Student: The target is the bacterial transcriptional regulator MntR: MVSSESLEMYLETILLLEKSHGHAHGVEIARELGVSKASVTKAMKKLQTRGFIYKESYGTITLTERGMELSSSIYKKHELIKRYLMHSLNLEESEAEENACRMEHIVTDSFIKAAKTYLESQDILFR
The starting nanobody is: QVQLQESGGGLVQAGGSLRLSCAASGRTEGLNEMGWFRQAPGKEREFVAAIYESYDIINYADSVKGRFTISRDNAKNTVYLQMNSLKPEDTAVYYCAAFDFDDVDDDDDYWGQGTQVTVSS

Predicted complex (target, then binder):
Amino acid sequence: MVSSESLEMYLETILLLEKSHGHAHGVEIARELGVSKASVTKAMKKLQTRGFIYKESYGTITLTERGMELSSSIYKKHELIKRYLMHSLNLEESEAEENACRMEHIVTDSFIKAAKTYLESQDILFR
Amino acid sequence: QVQLQESGGGLVQAGGSLRLSCAASGRTEGLNEMGWFRQAPGKEREFVAAIYESYDIINYADSVKGRFTISRDNAKNTVYLQMNSLKPEDTAVYYCAAFDFDDVDDDDDYWGQGTQVTVSS
Repeated sequence: MVSSESLEMYLETILLLEKSHGHAHGVEIARELGVSKASVTKAMKKLQTRGFIYKESYGTITLTERGMELSSSIYKKHELIKRYLMHSLNLEESEAEENACRMEHIVTDSFIKAAKTYLESQDILFR
Repeated sequence: QVQLQESGGGLVQAGGSLRLSCAASGRTEGLNEMGWFRQAPGKEREFVAAIYESYDIINYADSVKGRFTISRDNAKNTVYLQMNSLKPEDTAVYYCAAFDFDDVDDDDDYWGQGTQVTVSS
């Protein structure tokens, strides 16, 4: 579990909860991110205002089309960093996963481009 | 500190076109998203269109798809909203917005003062 309050972390968490449980609720999000219910409420209001989520019946949170597209892109960035760490530093998958979660919200686009280039040079990236 | 300046609003007949501009100045480094929202009298502000640069994502609200086009001139830090086939339902104050997507704090959302678009039938 990664303790971060970036809106990208919230979107990615919503995506993963929908995939694993079929729905996302504020309590689940708070648990996954290690943040307070108040912090989740604030983040959900911002995401709703920006058009990334709907609030459904019984407190269910779902992604809009825009939210789905962005959260999926964030998840792909996570996976790219994880693979980079595994192949460039020979980290075990669990360690690479932990670091990818920590890094994905702070690295620059330059870093991502370089990591992708490295993986392509190793014939690791696929179509 | 980011400042957003909208222009291009006005009165137009249904079926007509307008082009809105939003120039960003100040510390624009790190802003991930620029876009347009609108608010009609008595209604909540709603999303219209945005460019999320870091992921090359362009989104439109369903109500404007096929009629509106958002674009960006990176050299000028300016986003445009080309509005074609305008309908009376598009009448609203249009707000330019810019966001730092990595911050939950409310104080990091930047909004323009808005430009009125009025579509007469």
All structures and effects here are computed, not measured. What does Y52L/F101L do to the binder?

Tutor: Predicted affinity is higher, and this mutant becomes the current lead. Binder L52 gives up the tyrosine's hydrogen bond to target E8, but keeps touching L70 and adds target F52. Binder L101 covers less hydrophobic surface than the phenylalanine, yet forms a backbone-to-backbone hydrogen bond with target L7, while binder D100 gains a backbone hydrogen bond with target R50. Smaller side chains may let the loops settle closer, though neither substitution can be credited alone.

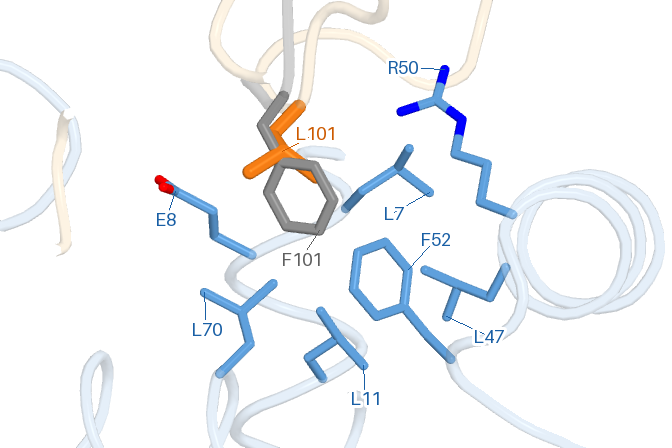
F101L, with the old side chain gray, the new one orange, and target residues including L7, E8 and L70 blue. These views use one predicted model apiece and draw its polar contacts as dashes; the discussion ignores those that don't recur across predictions.

Student: What about Y55L/N59G/L101F/D105T?

Tutor: The modelled interaction gets weaker, so the lead stays. Binder Y55 hydrogen-bonds to target E8 and lies against L70, S73 and I74, a surface leucine hardly reaches. Glycine at 59 loses the hydrogen bonds to target R66 and E69. These losses probably outweigh the broader packing of binder F101 and a new backbone hydrogen bond between T105 and target K46.

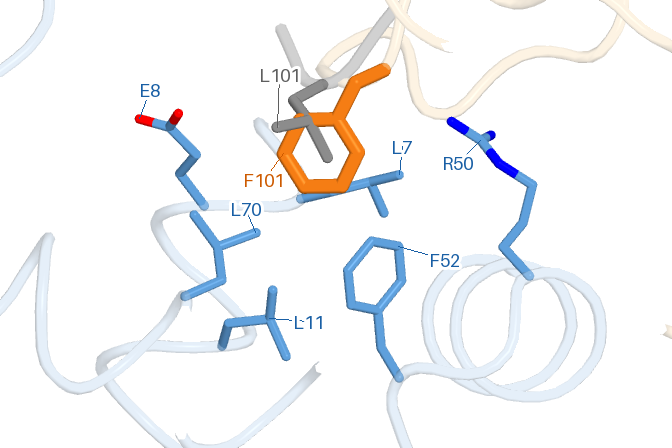
L101F among target L7, E8, L11, F52 and L70.

Student: How does E33Q/I57L fare?

Tutor: It gives a predicted loss and is dropped. Neutral glutamine cannot keep the salt bridge between binder E33 and target R66. Leucine at 57 still touches target L70 but no longer E69. The missing charge pair is the likelier cause.

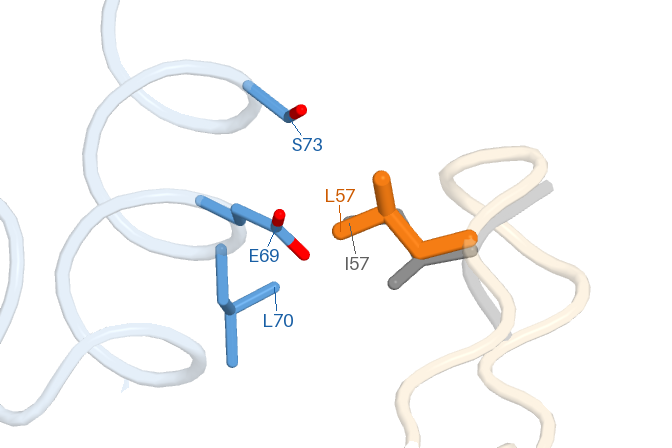
I57L beside target E69, L70 and S73.

Student: And S54N/Y55W/D107G?

Tutor: Predicted affinity is about the same, so the lead is unchanged. Tryptophan at 55 preserves the hydrogen bond to target E8 and the tyrosine's packing, and also reaches K77. This suggests that another aromatic ring with a hydrogen-bond donor can do the same job. Binder positions 54 and 107 have little contact before or after.

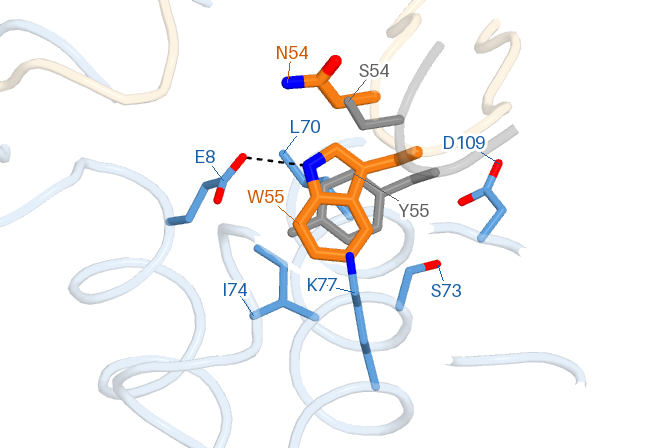
Y55W and S54N with target E8, L70, S73, I74, K77 and D109.

Student: What happens with Y55F/N59G/D100E/D109L?

Tutor: Predicted affinity is far lower, and the mutant is discarded. It has no reliable binding pose, so only the old contacts offer clues. Phenylalanine lacks the hydroxyl for bonding to target E8, glycine lacks the amide for R66 and E69, and leucine cannot replace binder D109's salt bridges to target K46 and R50. Any of these could contribute.

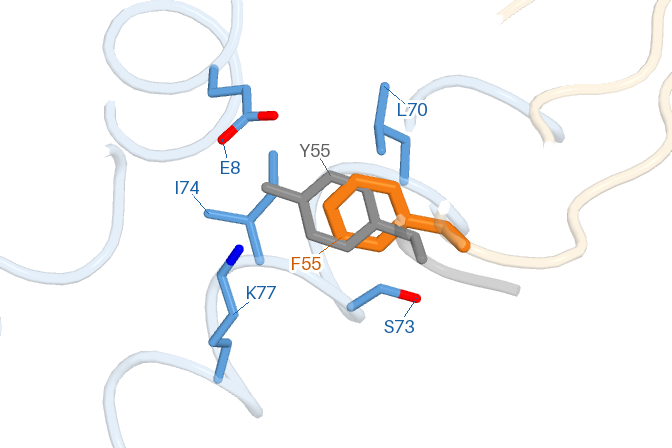
Y55F near target E8, L70, S73, I74 and K77.

Student: What does Y55F/D100I/L101F/D109H give?

Tutor: It is expected to reduce affinity and is not kept. Binder F55 retains much of its packing but loses the hydrogen bond to target E8. The backbone bonds from positions 100 and 101 to target R50 and L7 disappear, and histidine at 109 rests against target K46 and T49 without the former salt bridges. New bridges from binder E33 and D108 to target R50 and K46 apparently do not compensate.

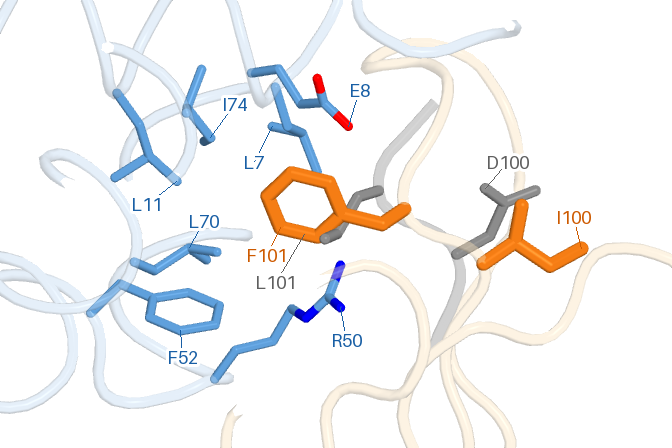
L101F and D100I with target L7, E8, L11, R50, F52 and L70.

Student: How about A50Q/I57R/N59D/F99L?

Tutor: The modelled interaction weakens, and the lead stands. Binder Q50 gains a hydrogen bond to target R66, R57 pairs with target E69, and L99 touches target L7 as well as R50. However, binder D59 loses the asparagine's contacts, and the salt bridges from binder E33 to target R66 and binder K65 to target E65 break. The new polar contacts seem to displace an existing network instead of adding to it.

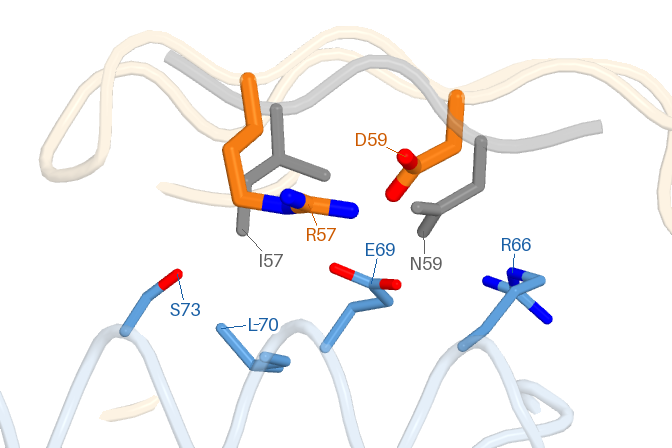
I57R and N59D facing target R66, E69, L70 and S73.

Student: And A50L/D106Y?

Tutor: That brings a large predicted loss, so neither is kept. Binder L50 gains packing against target F52, but target R66 loses its salt bridge with binder E33 and its hydrogen bond with N59. Binder D100's backbone bond with target R50 also goes. Position 106 only grazes target K46 either way, so bulk at binder position 50 may be disturbing its polar neighbours.

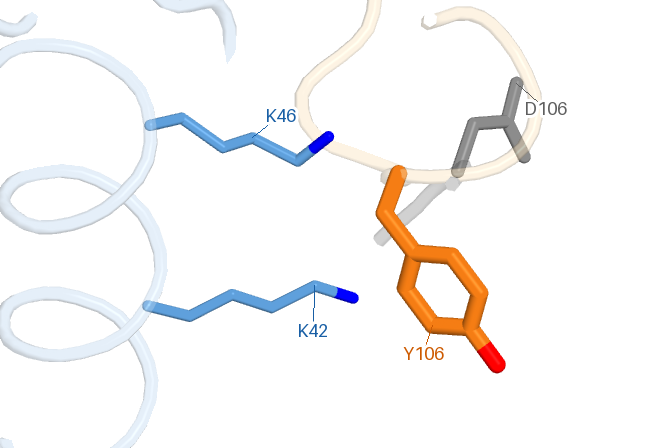
D106Y near target K42 and K46.

Student: What comes of L52Y/F99W/D105Y?

Tutor: Predicted affinity is much lower, leaving the lead in place. In the lead, binder L52 touches target F52 and L70, F99 lies against target R50, and D105 skims target K42. All three replacements are larger, so crowding is plausible, but there is no trustworthy pose to confirm it.

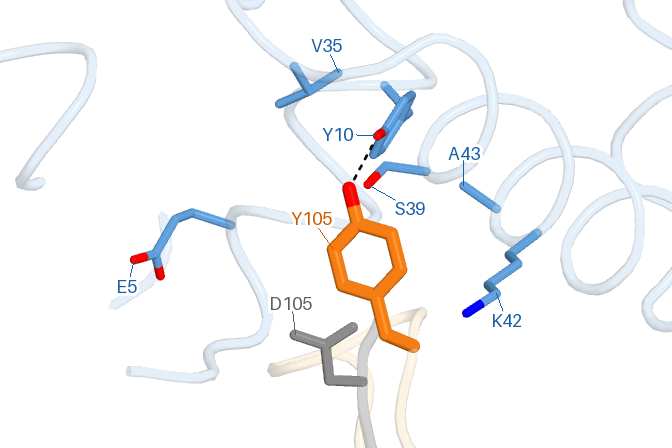
D105Y with target E5, Y10, S39, K42 and A43.

Student: What about L52W/V104W?

Tutor: The modelled interaction gets much weaker, and the mutant is set aside. Binder L52 fits against target F52 and L70, and V104 against target L7 and Y10. Tryptophan may be too big for one or both sites, although the mutant's placement is too uncertain to tell.

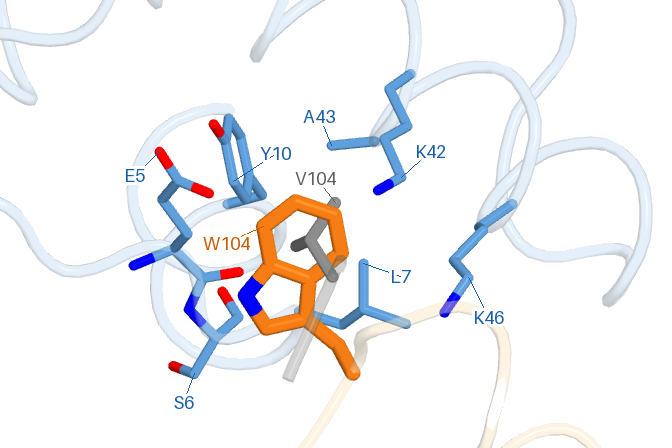
V104W among target L7, Y10, K42, A43 and K46.

Student: How does N59D/F99E/D106E do?

Tutor: It is expected to reduce affinity sharply and is dropped. No dependable pose emerges. Aspartate at 59 would put a negative charge where asparagine donates a hydrogen bond to target E69. Glutamate at 99 removes the ring lying against target R50, and an opposite charge need not replace such packing. Both explanations are tentative.

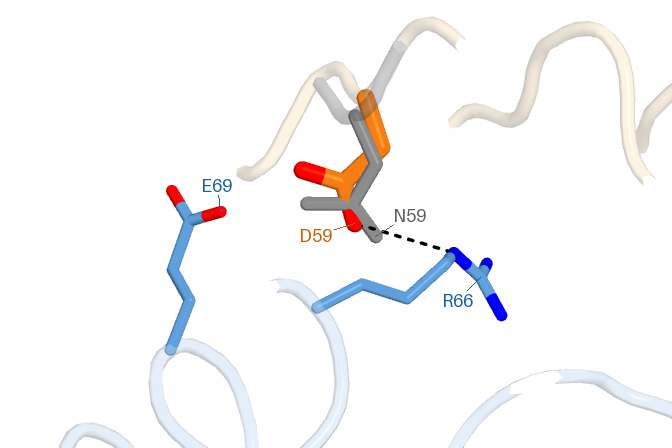
N59D beside target R66 and E69.

Student: And S54R/I57L/D100S?

Tutor: This is a predicted gain, and the mutant becomes the current lead. Serine at 54 makes almost no contact, whereas arginine reaches target E8 to form a salt bridge, despite the like charge of target K77 nearby. Binder L57 keeps the packing against target E69 and L70, and S100 keeps the backbone bond with target R50. The new bridge is the most visible explanation, though it is not isolated.

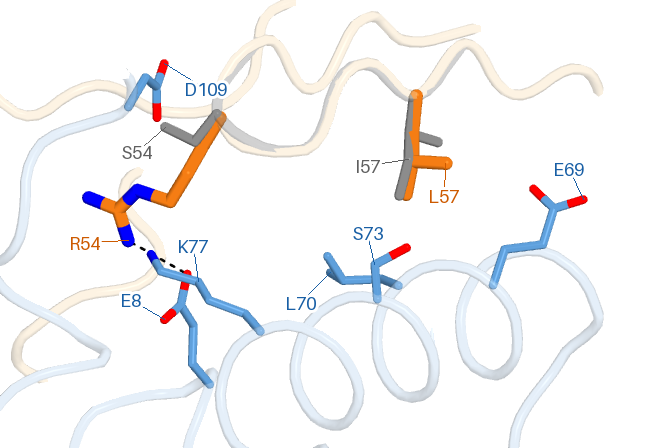
I57L and S54R with target E8, E69, L70 and K77.

Student: What does R54S/N59R/D102T/D109E do?

Tutor: Predicted affinity falls steeply, so the lead holds. The new contacts cannot be read with confidence. Serine removes the bridge to target E8, and arginine at 59 would bring positive charge beside target R66. The other substitutions might disturb binder D102's backbone bond with target L7 and binder D109's bridge to target R50.

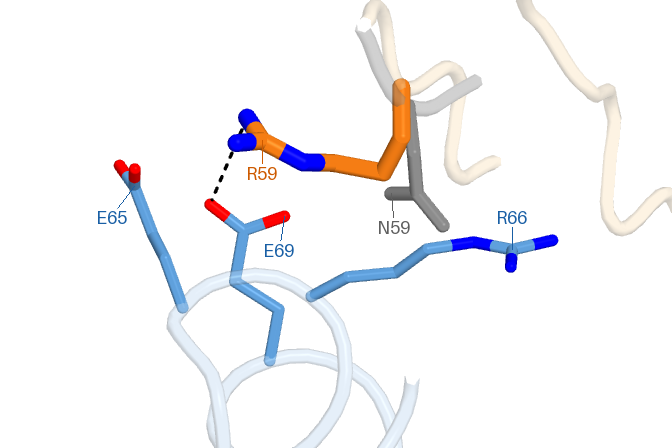
N59R near target E65, R66 and E69.

Student: How about L52N/D103S/V104T/D105S?

Tutor: The modelled interaction gets stronger, making this the current lead. Binder T104, similar in shape to valine, still touches target L7 and Y10, and trades a backbone hydrogen bond with E5 for one with K42. Binder S105 exchanges a salt bridge to target K42 for a backbone bond with K46, and Y55 gains a hydrogen bond to target K77. Meanwhile, binder N52 loses most of the leucine's packing, N59 loses its bond to target R66, and S103 stays peripheral. With contacts so mixed, one possibility is that a less acidic loop sits more comfortably near target E5 and E8.

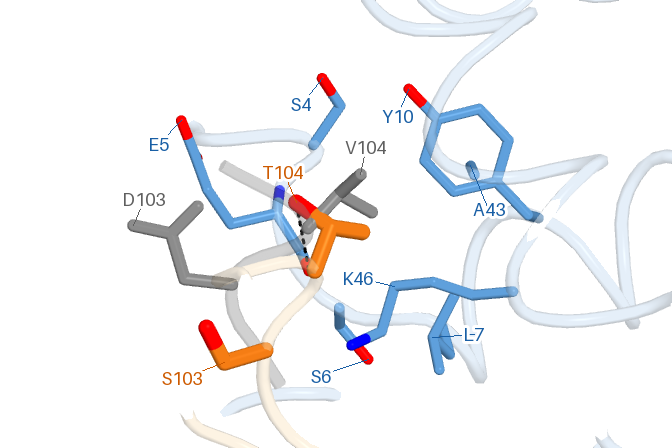
V104T and D103S with target E5, S6, L7, Y10 and K46.

Student: What happens with L57V/S103D?

Tutor: Predicted affinity is lower, and neither is carried forward. The shorter valine loses the packing against target L70. Aspartate at 103 makes the same glancing contacts as serine but returns negative charge near target E5. Binder Y55 also loses its bond to target K77, although N59 regains its bond to target R66. Either substitution could be responsible.

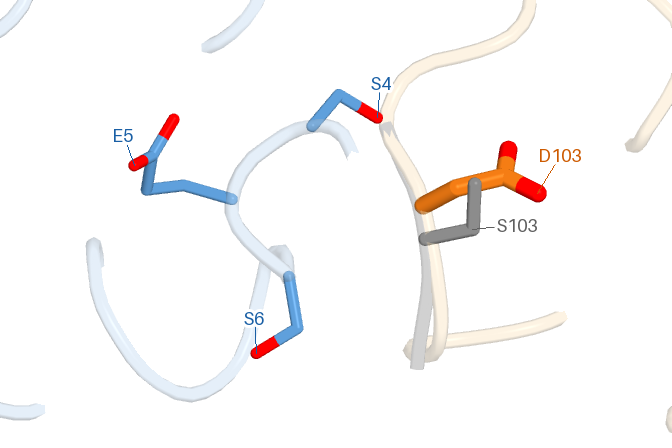
S103D beside target S4, E5 and S6.

Student: And E53W/D102R?

Tutor: The modelled interaction is essentially unchanged, so the lead remains. Binder position 53 makes no lasting contact with either side chain. Arginine at 102 removes a negative charge near target E8 but only brushes S4 and S6, which may be why it adds nothing.

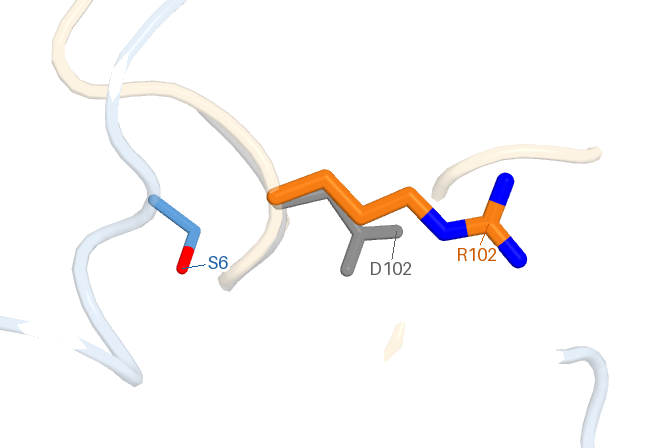
D102R near target S6.

Student: What does Y55E/F99V give?

Tutor: It gives a large predicted loss and is discarded. The pose is unreliable, but glutamate would face target E8 with a like charge while giving up the tyrosine's ring packing along L70, S73, I74 and K77. Valine also offers target R50 less surface than phenylalanine does.

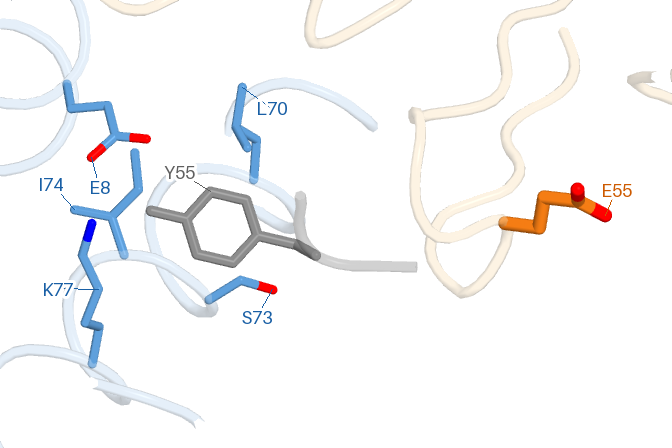
Y55E, laid onto the earlier design's pose, with target E8, L70, S73, I74 and K77.

Student: How does E33Y/D109N fare?

Tutor: It is expected to reduce affinity greatly and is not kept. Binder Y33 touches target F52 and hydrogen-bonds to R66, but the salt bridge is gone. Binder N109 loses the bridges to target K46 and R50. Neutral contacts appear to be poor replacements for charge pairs on this basic surface.

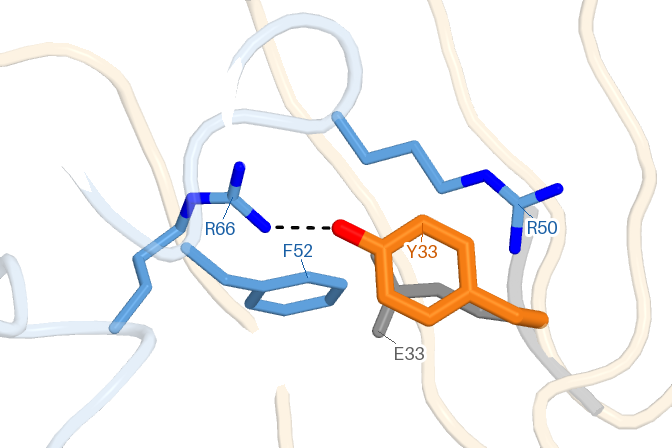
E33Y with target R50, F52 and R66.

Student: Which design is best overall?

Tutor: The current lead, which carries Y52N/S54R/I57L/D100S/F101L/D103S/V104T/D105S relative to the start. Its predicted affinity is far higher than the starting nanobody's, with moderate confidence in the modelled interface.
Its sequence is: QVQLQESGGGLVQAGGSLRLSCAASGRTEGLNEMGWFRQAPGKEREFVAAINERYDLINYADSVKGRFTISRDNAKNTVYLQMNSLKPEDTAVYYCAAFSLDSTSDDDDYWGQGTQVTVSS

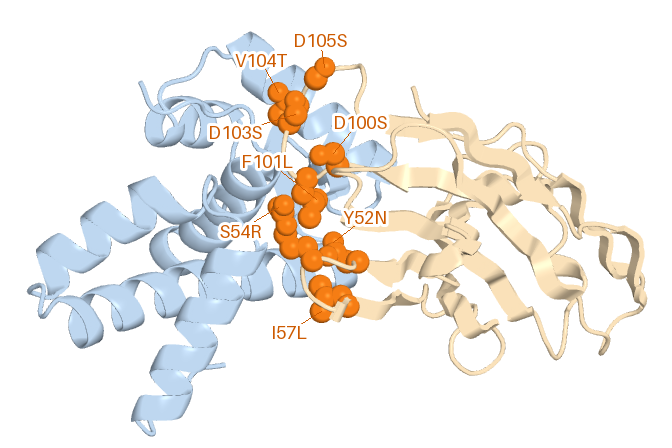
The final complex, with the target pale blue, the binder pale orange, and side chains that differ from the start as orange spheres.

Student: So what does this target want from a binder?

Tutor: The predictions favor acidic residues at binder positions 33 and 109, pairing with target R66 and with K46 and R50, respectively. At 55 they favor an aromatic hydrogen-bond donor that reaches target E8 while covering the helix from L70 to K77. Around these sit binder R54 bridging to target E8, leucine or isoleucine at 57 against target L70, N59 bonding to target E69, and F99 against target R50. From binder position 100 to 105, they favor mostly modest, uncharged side chains, with backbone hydrogen bonds to target L7, E8, K42, K46 and R50.

They disfavor neutralizing binder 33 and 109, removing the ring or donor at 55, replacing N59 or F99, and adding bulk at 50 or large aromatics at 52 and 104. Because every mutant combines substitutions, these preferences for individual positions remain inferences.